The target is antibiotic biosynthesis monooxygenase from Paenibacillaceae.

Target sequence: MIVHMTTFYVKPGTANDFESSFREASAILSERPGYLKHELHKCVEVEDKYIMIVQWNSFKDHMPGFTASESYLEWSILLQPFFERPPVSEHYVGIRVK

Starting minibinder: MKEKTIEEEIEIGRKIERLLFLLQQELYKIEPRNARRSIRYLARLLKKFKRGELSKEEVLRRIRRRFRRFDEKNMRILERFMDYMQQ

All structures and outcomes here are computed predictions, and none has been measured in an experiment.

Round 1. In the computational model, does the binder replacement Q24H tighten or loosen the complex?

Result: It tightens the modelled complex. On the binder's first helix, Q24 rests against target Q80 and hydrogen-bonds to it. Histidine keeps the packing without the bond. Elsewhere, binder F21 gains target F83 and E84, and binder Y84 hydrogen-bonds to target T67, though some other contacts lapse. The benefit may come from this wider resettling. Q24H joins the parent sequence, the best design so far, on which the next replacement is made.

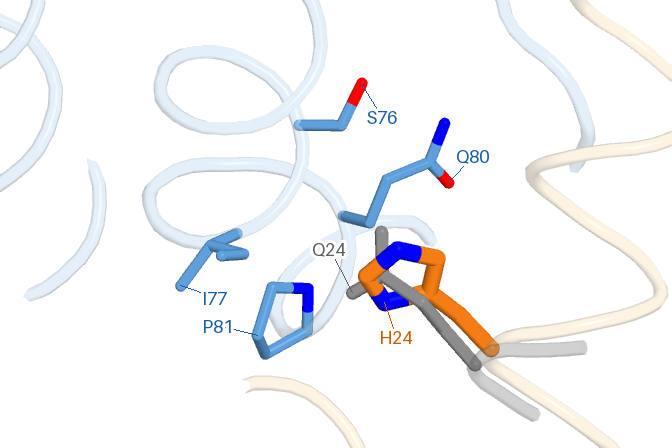
Q24H beside target S76, I77, Q80 and P81, with the old side chain gray, the new one orange and target residues blue. Each close-up shows one of several predicted models, with close polar atoms joined by dashes; the text goes by what most predictions agree on, which may be fewer bonds.

Round 2. Does Q25R strengthen or weaken the complex?

Result: Neither, to judge by the prediction. Binder Q25 only grazes target K11 and F83, and arginine finds no lasting partner, so this first-helix position seems peripheral. The parent sequence stays as it is.

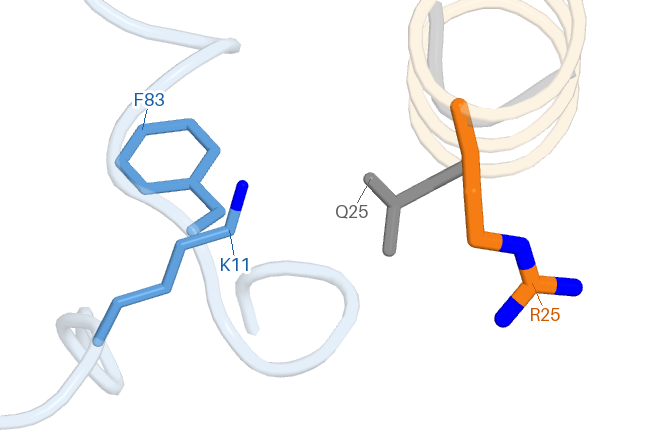
Q25R with target K11 and F83.

Round 3. Could E9D cost the binder some of its grip?

Result: No, the predicted grip stays much as before. The shorter acid, early in the first helix, keeps target F59, adds P64 and forms a salt bridge with target K60. Binder Y84 loses target T67, however, so gains and losses may cancel. E9 is retained.

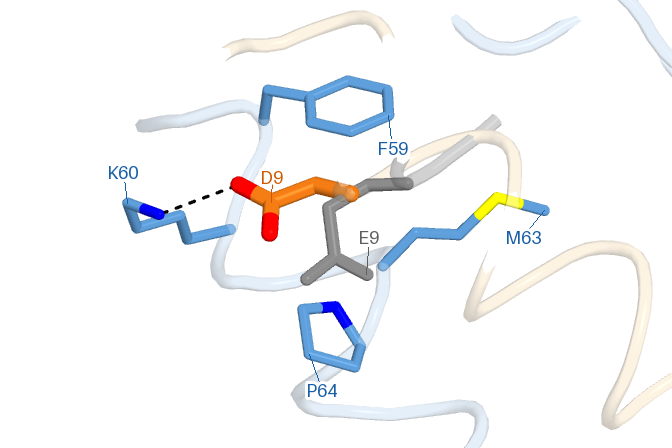
E9D with target F59, K60, M63 and P64.

Round 4. How would you describe the impact of K50L on binding?

Result: Strongly negative, the model predicts. From the binder's second helix, K50 hydrogen-bonds to the backbone of target A68 and lies against E70. Leucine's side chain cannot donate that bond and makes no stable contact. Packing against target L73, I77 and P81 also suffers, suggesting that the lysine helps seat the binder. K50 stays.

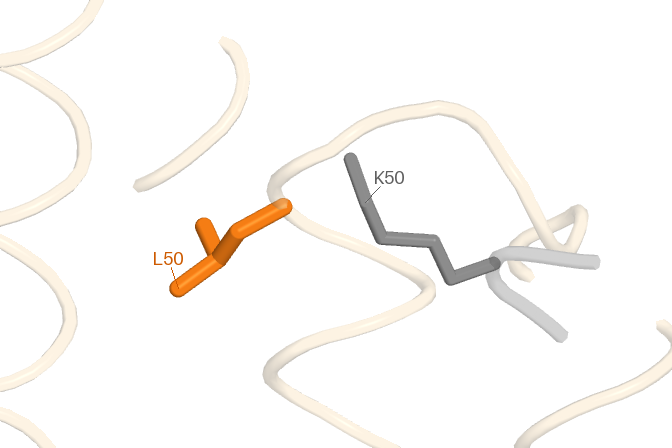
K50L, with the old binder overlaid on the new pose and no target residue near enough to draw.

Round 5. Does L20G reduce the binder's affinity?

Result: Yes, predicted affinity decreases. L20, on the binder's first helix, leans on the ring of target Y72. Glycine has no side chain to cover that surface, only brushes target Q80, and tends to destabilize helices. The replacement is dropped.

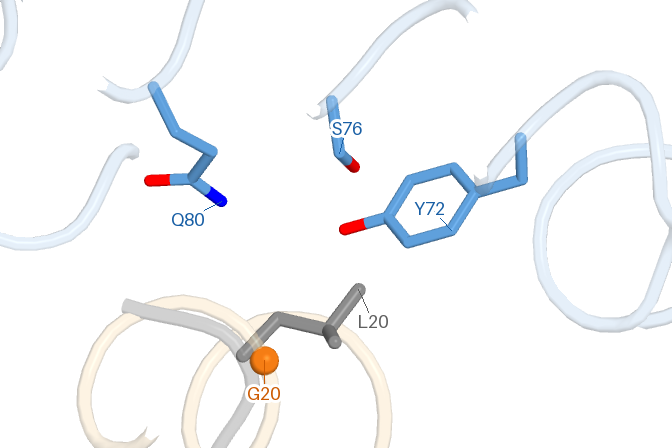
L20G with target Y72, S76 and Q80.

Round 6. Does K47M tighten or loosen the modelled complex?

Result: It loosens it in the model. K47, on the binder's second helix, lies along target E70 and E74 and forms a salt bridge with E74. Methionine touches both and adds target L73, but the extra packing apparently cannot make up for the missing charge. The lysine remains.

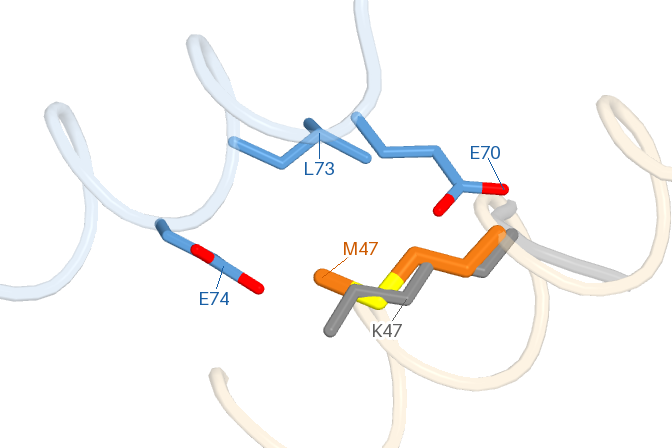
K47M with target E70, L73 and E74.

Round 7. Does I16Y strengthen or weaken the complex?

Result: Neither; computed binding is about level. Binder I16, in the first helix, only skims target Y72, and the larger tyrosine settles on nothing. Contacts shift elsewhere without clear benefit, and the parent sequence keeps I16.

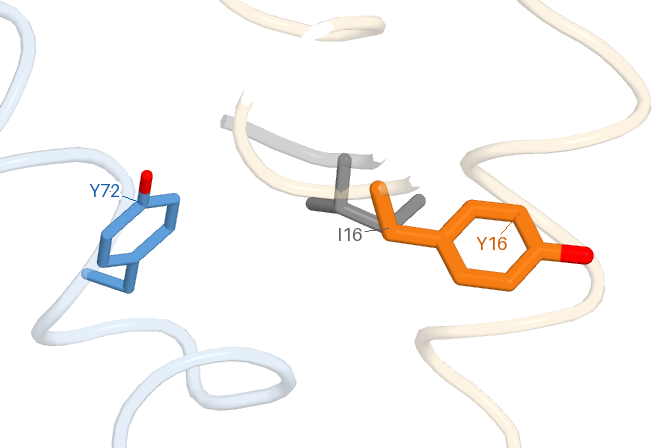
I16Y with target Y72.

Round 8. Could G13I cost the binder some of its grip?

Result: Yes, the predicted grip loosens. Binder G13 scarcely reaches target M63, whereas isoleucine packs against it. That added contact does not explain the decline, though a branched side chain might crowd the first helix against the target. Glycine stays.

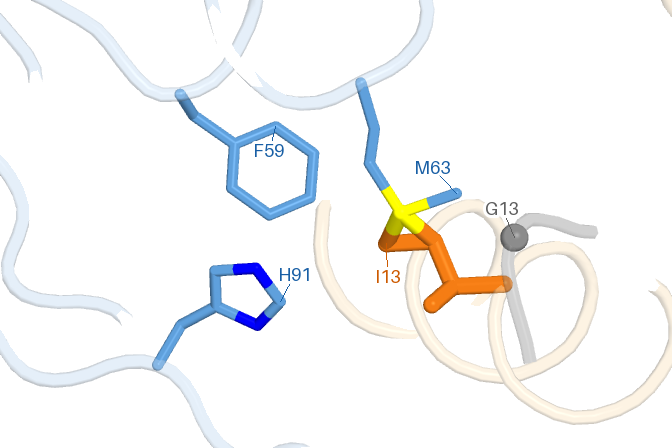
G13I with target F59, M63 and H91.

Round 9. What is the impact of F21V on binding?

Result: Negative, and by a wide margin in the prediction. The ring of binder F21 extends from the first helix across target F83, E84, R85 and P86. Valine manages only a glancing touch on target Q80. The binder shifts position and its second helix loses contacts, so the ring probably acts as an anchor. F21 is kept.

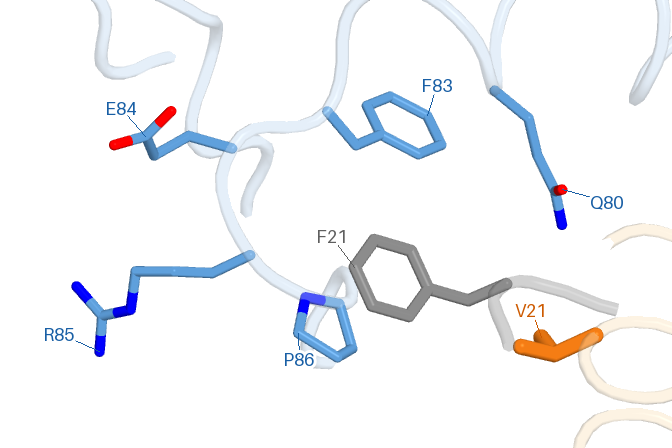
F21V with target Q80, F83, E84, R85 and P86.

Round 10. Does R40E reduce the binder's affinity?

Result: No, predicted affinity seems steady. R40, on the binder's second helix, rests on target I77, which glutamate hardly reaches. Binder I16 gains contacts while the hydrogen bonds from binder K50 and Y84 disappear, perhaps an even trade. The charge reversal is tolerated but not adopted.

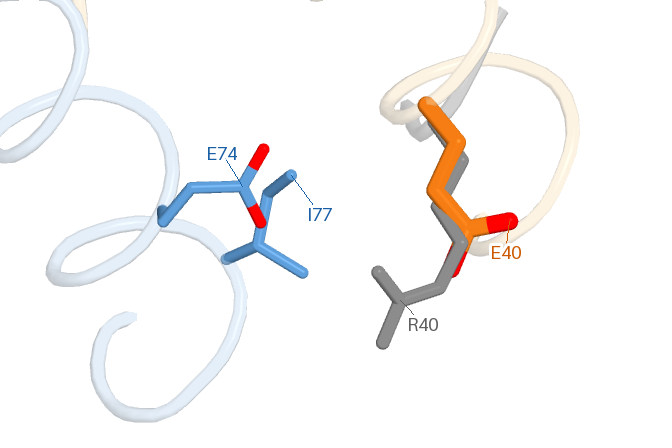
R40E with target E74 and I77.

Round 11. In the model, does R51H tighten or loosen the complex?

Result: It loosens the modelled complex. Binder R51, on the second helix, packs against target E70 and forms a salt bridge with it. Histidine, shorter and mostly neutral, makes only faint contact. Binder K47 also loses its packing on target E74, and binder M85 on target L73, so the lost bridge need not be the cause. The parent sequence is unchanged.

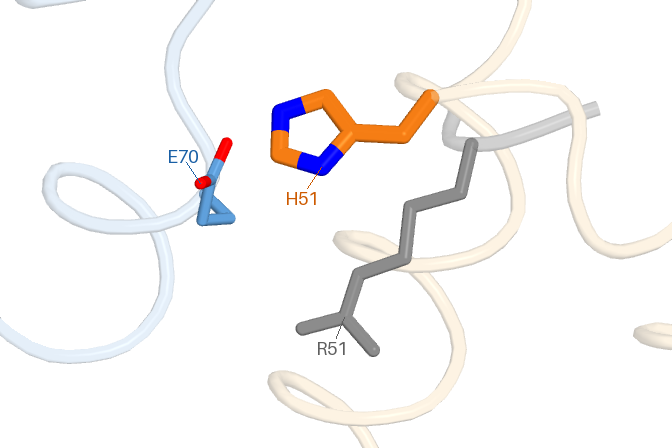
R51H with target E70.

Round 12. Does R18K strengthen or weaken the complex?

Result: It is predicted to do neither. Binder R18, on the first helix, is at the very edge of contact with target P86. Lysine keeps the charge and has no regular partner, so little changes. It is not carried forward.

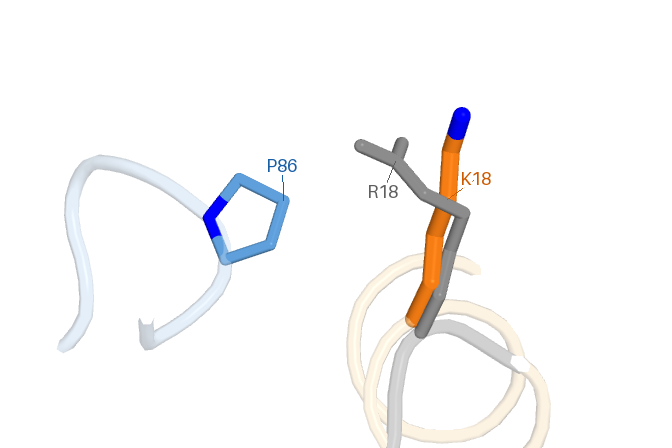
R18K with target P86.

Round 13. Could H24W cost the binder some of its grip?

Result: Yes, the computed grip loosens. Binder H24 sits against target Q80, while tryptophan merely grazes I77 and Q80. Nearby, binder F21 lets go of target F83 and E84. The double ring may be too bulky to settle here, and histidine stays.

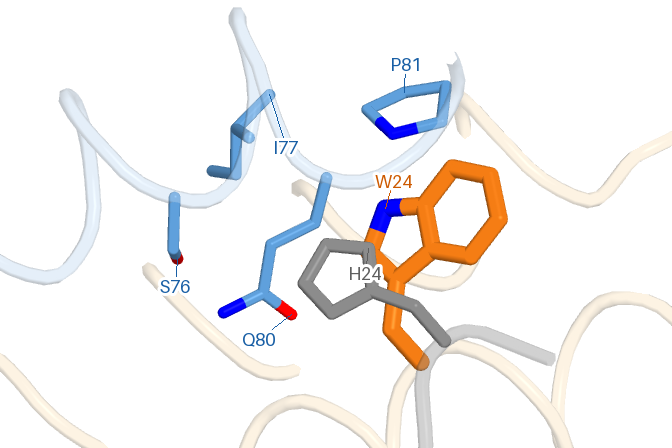
H24W with target S76, I77, Q80 and P81.

Round 14. How would you describe the impact of F21Y?

Result: Most likely negligible, according to the model. Tyrosine still covers target F83, R85 and P86, exchanging E84 for Q80. Set beside the valine result, this suggests that a broad aromatic ring is what matters. The parent sequence retains F21.

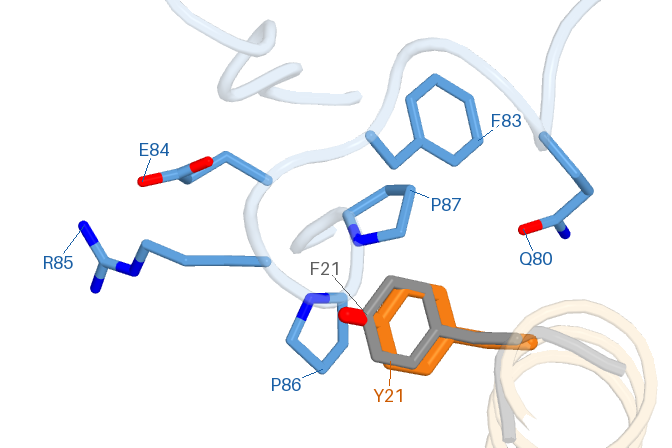
F21Y with target Q80, F83, E84, R85, P86 and P87.

Round 15. Does F81M reduce the binder's affinity?

Result: Yes, affinity is expected to fall. F81, on the binder's fourth helix, makes a hydrophobic contact with target L73. Flexible methionine does not hold it, and binder Y84 comes away from target T67 and A68. The rigid ring may brace this helix, and it is kept.

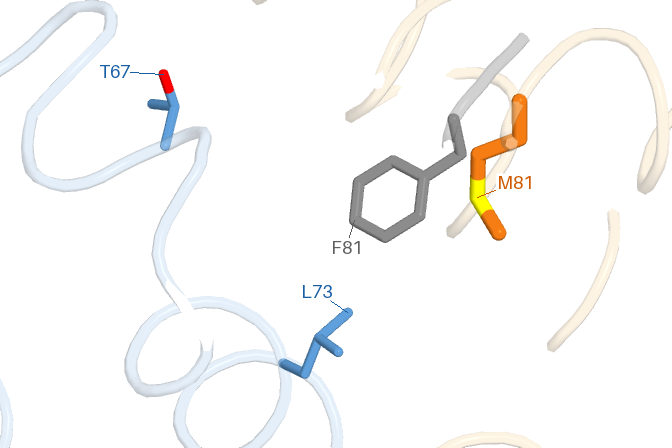
F81M with target T67 and L73.

Round 16. Does L20F tighten or loosen the complex?

Result: It loosens the predicted complex. Phenylalanine keeps leucine's contact with target Y72 and adds L73 and S76, so contacts alone do not account for the result. Since glycine also fares worse, the site may prefer a medium-sized side chain. L20 stays.

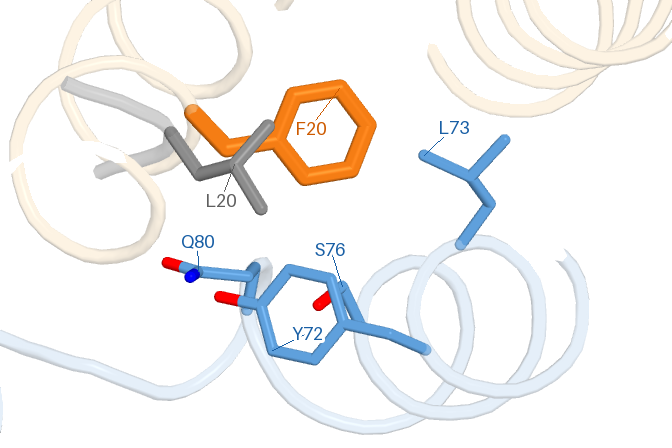
L20F with target Y72, L73, S76 and Q80.

Round 17. Does I39A strengthen or weaken the complex?

Result: Neither, as far as the model can tell. Trimming I39 on the binder's second helix nearly removes its contact with target I77. New packing from the first helix onto target Y72, L73 and Q80 may compensate. The parent sequence keeps isoleucine.

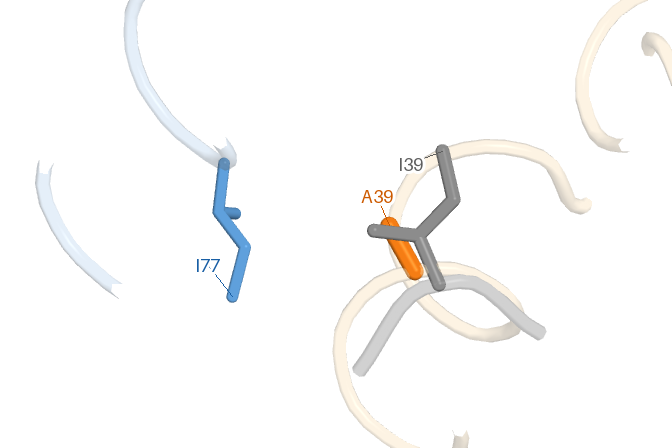
I39A with target I77.

Round 18. Could R51Q cost the binder some of its grip?

Result: No, the predicted grip tightens. Glutamine gives up the salt bridge to target E70 and has no persistent contact of its own. Meanwhile binder E17, L20 and F21 gain target Y72, L73 and Q80 respectively, and some second-helix packing is lost. Histidine also breaks the bridge yet fares worse, so the gain plausibly comes from this rearrangement rather than from removing the charge. R51Q enters the parent sequence.

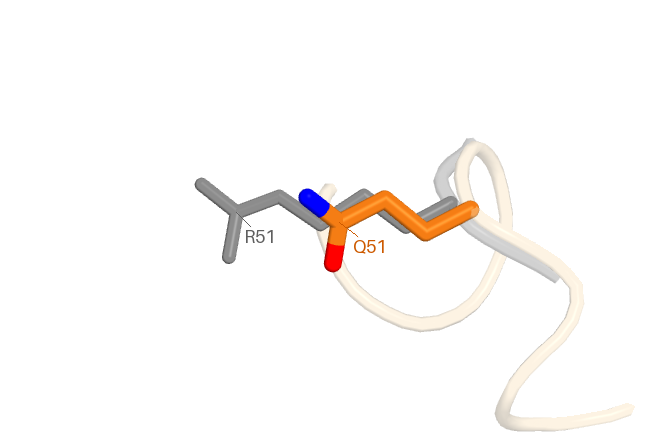
R51Q, with the old binder overlaid on the new pose and no target residue near enough to draw.

Round 19. With Q51 in place, what is the impact of I39A on binding?

Result: Strongly negative in the prediction. In this parent sequence, binder I39 nestles against target L73, E74 and I77, while alanine only skims I77. The salt bridge from binder E3 to target K60 goes too, as does binder E17's contact with target Y72. R51Q appears to have made the interface depend more on I39, turning a harmless replacement into a costly one. I39 stays.

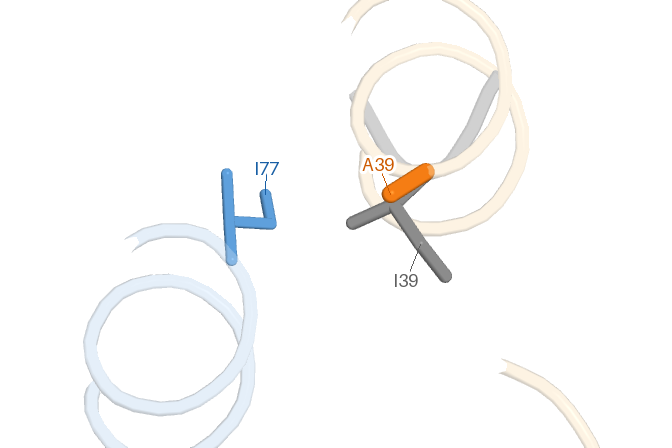
I39A with target I77, the old binder overlaid on the new pose.

The best design overall is Q24H+R51Q, predicted to bind far better than the starting minibinder.

Final sequence: MKEKTIEEEIEIGRKIERLLFLLHQELYKIEPRNARRSIRYLARLLKKFKQGELSKEEVLRRIRRRFRRFDEKNMRILERFMDYMQQ

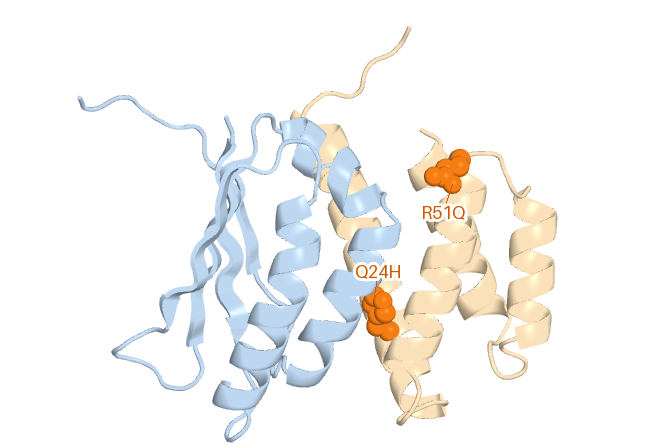
The whole final complex, with the target pale blue, the binder pale orange and the replaced side chains, H24 and Q51, as orange spheres.

So what does this target want? The predictions favor hydrophobic cover for the target helix bearing Y72, L73 and I77, supplied by a leucine at binder position 20, a phenylalanine at 81 and, once Q51 is present, an isoleucine at 39. Near target Q80, they favor an aromatic ring at binder position 21 and a histidine at 24, which hydrogen-bonds to Q80 in the final model. Lysines suit binder positions 47 and 50, facing the target's acidic E70 and E74 and its A68 backbone, while glutamine does best of the residues tried at 51.

The predictions argue against making either lysine hydrophobic, removing the rings at binder positions 21 and 81, adding bulk at 13, 20 or 24, or placing glycine at 20 or histidine at 51. Binder positions 9, 16, 18, 25 and 40 tolerate the replacements tried. Extra contacts alone do not ensure better predicted binding, and a replacement that looks neutral deserves another check whenever the parent sequence changes.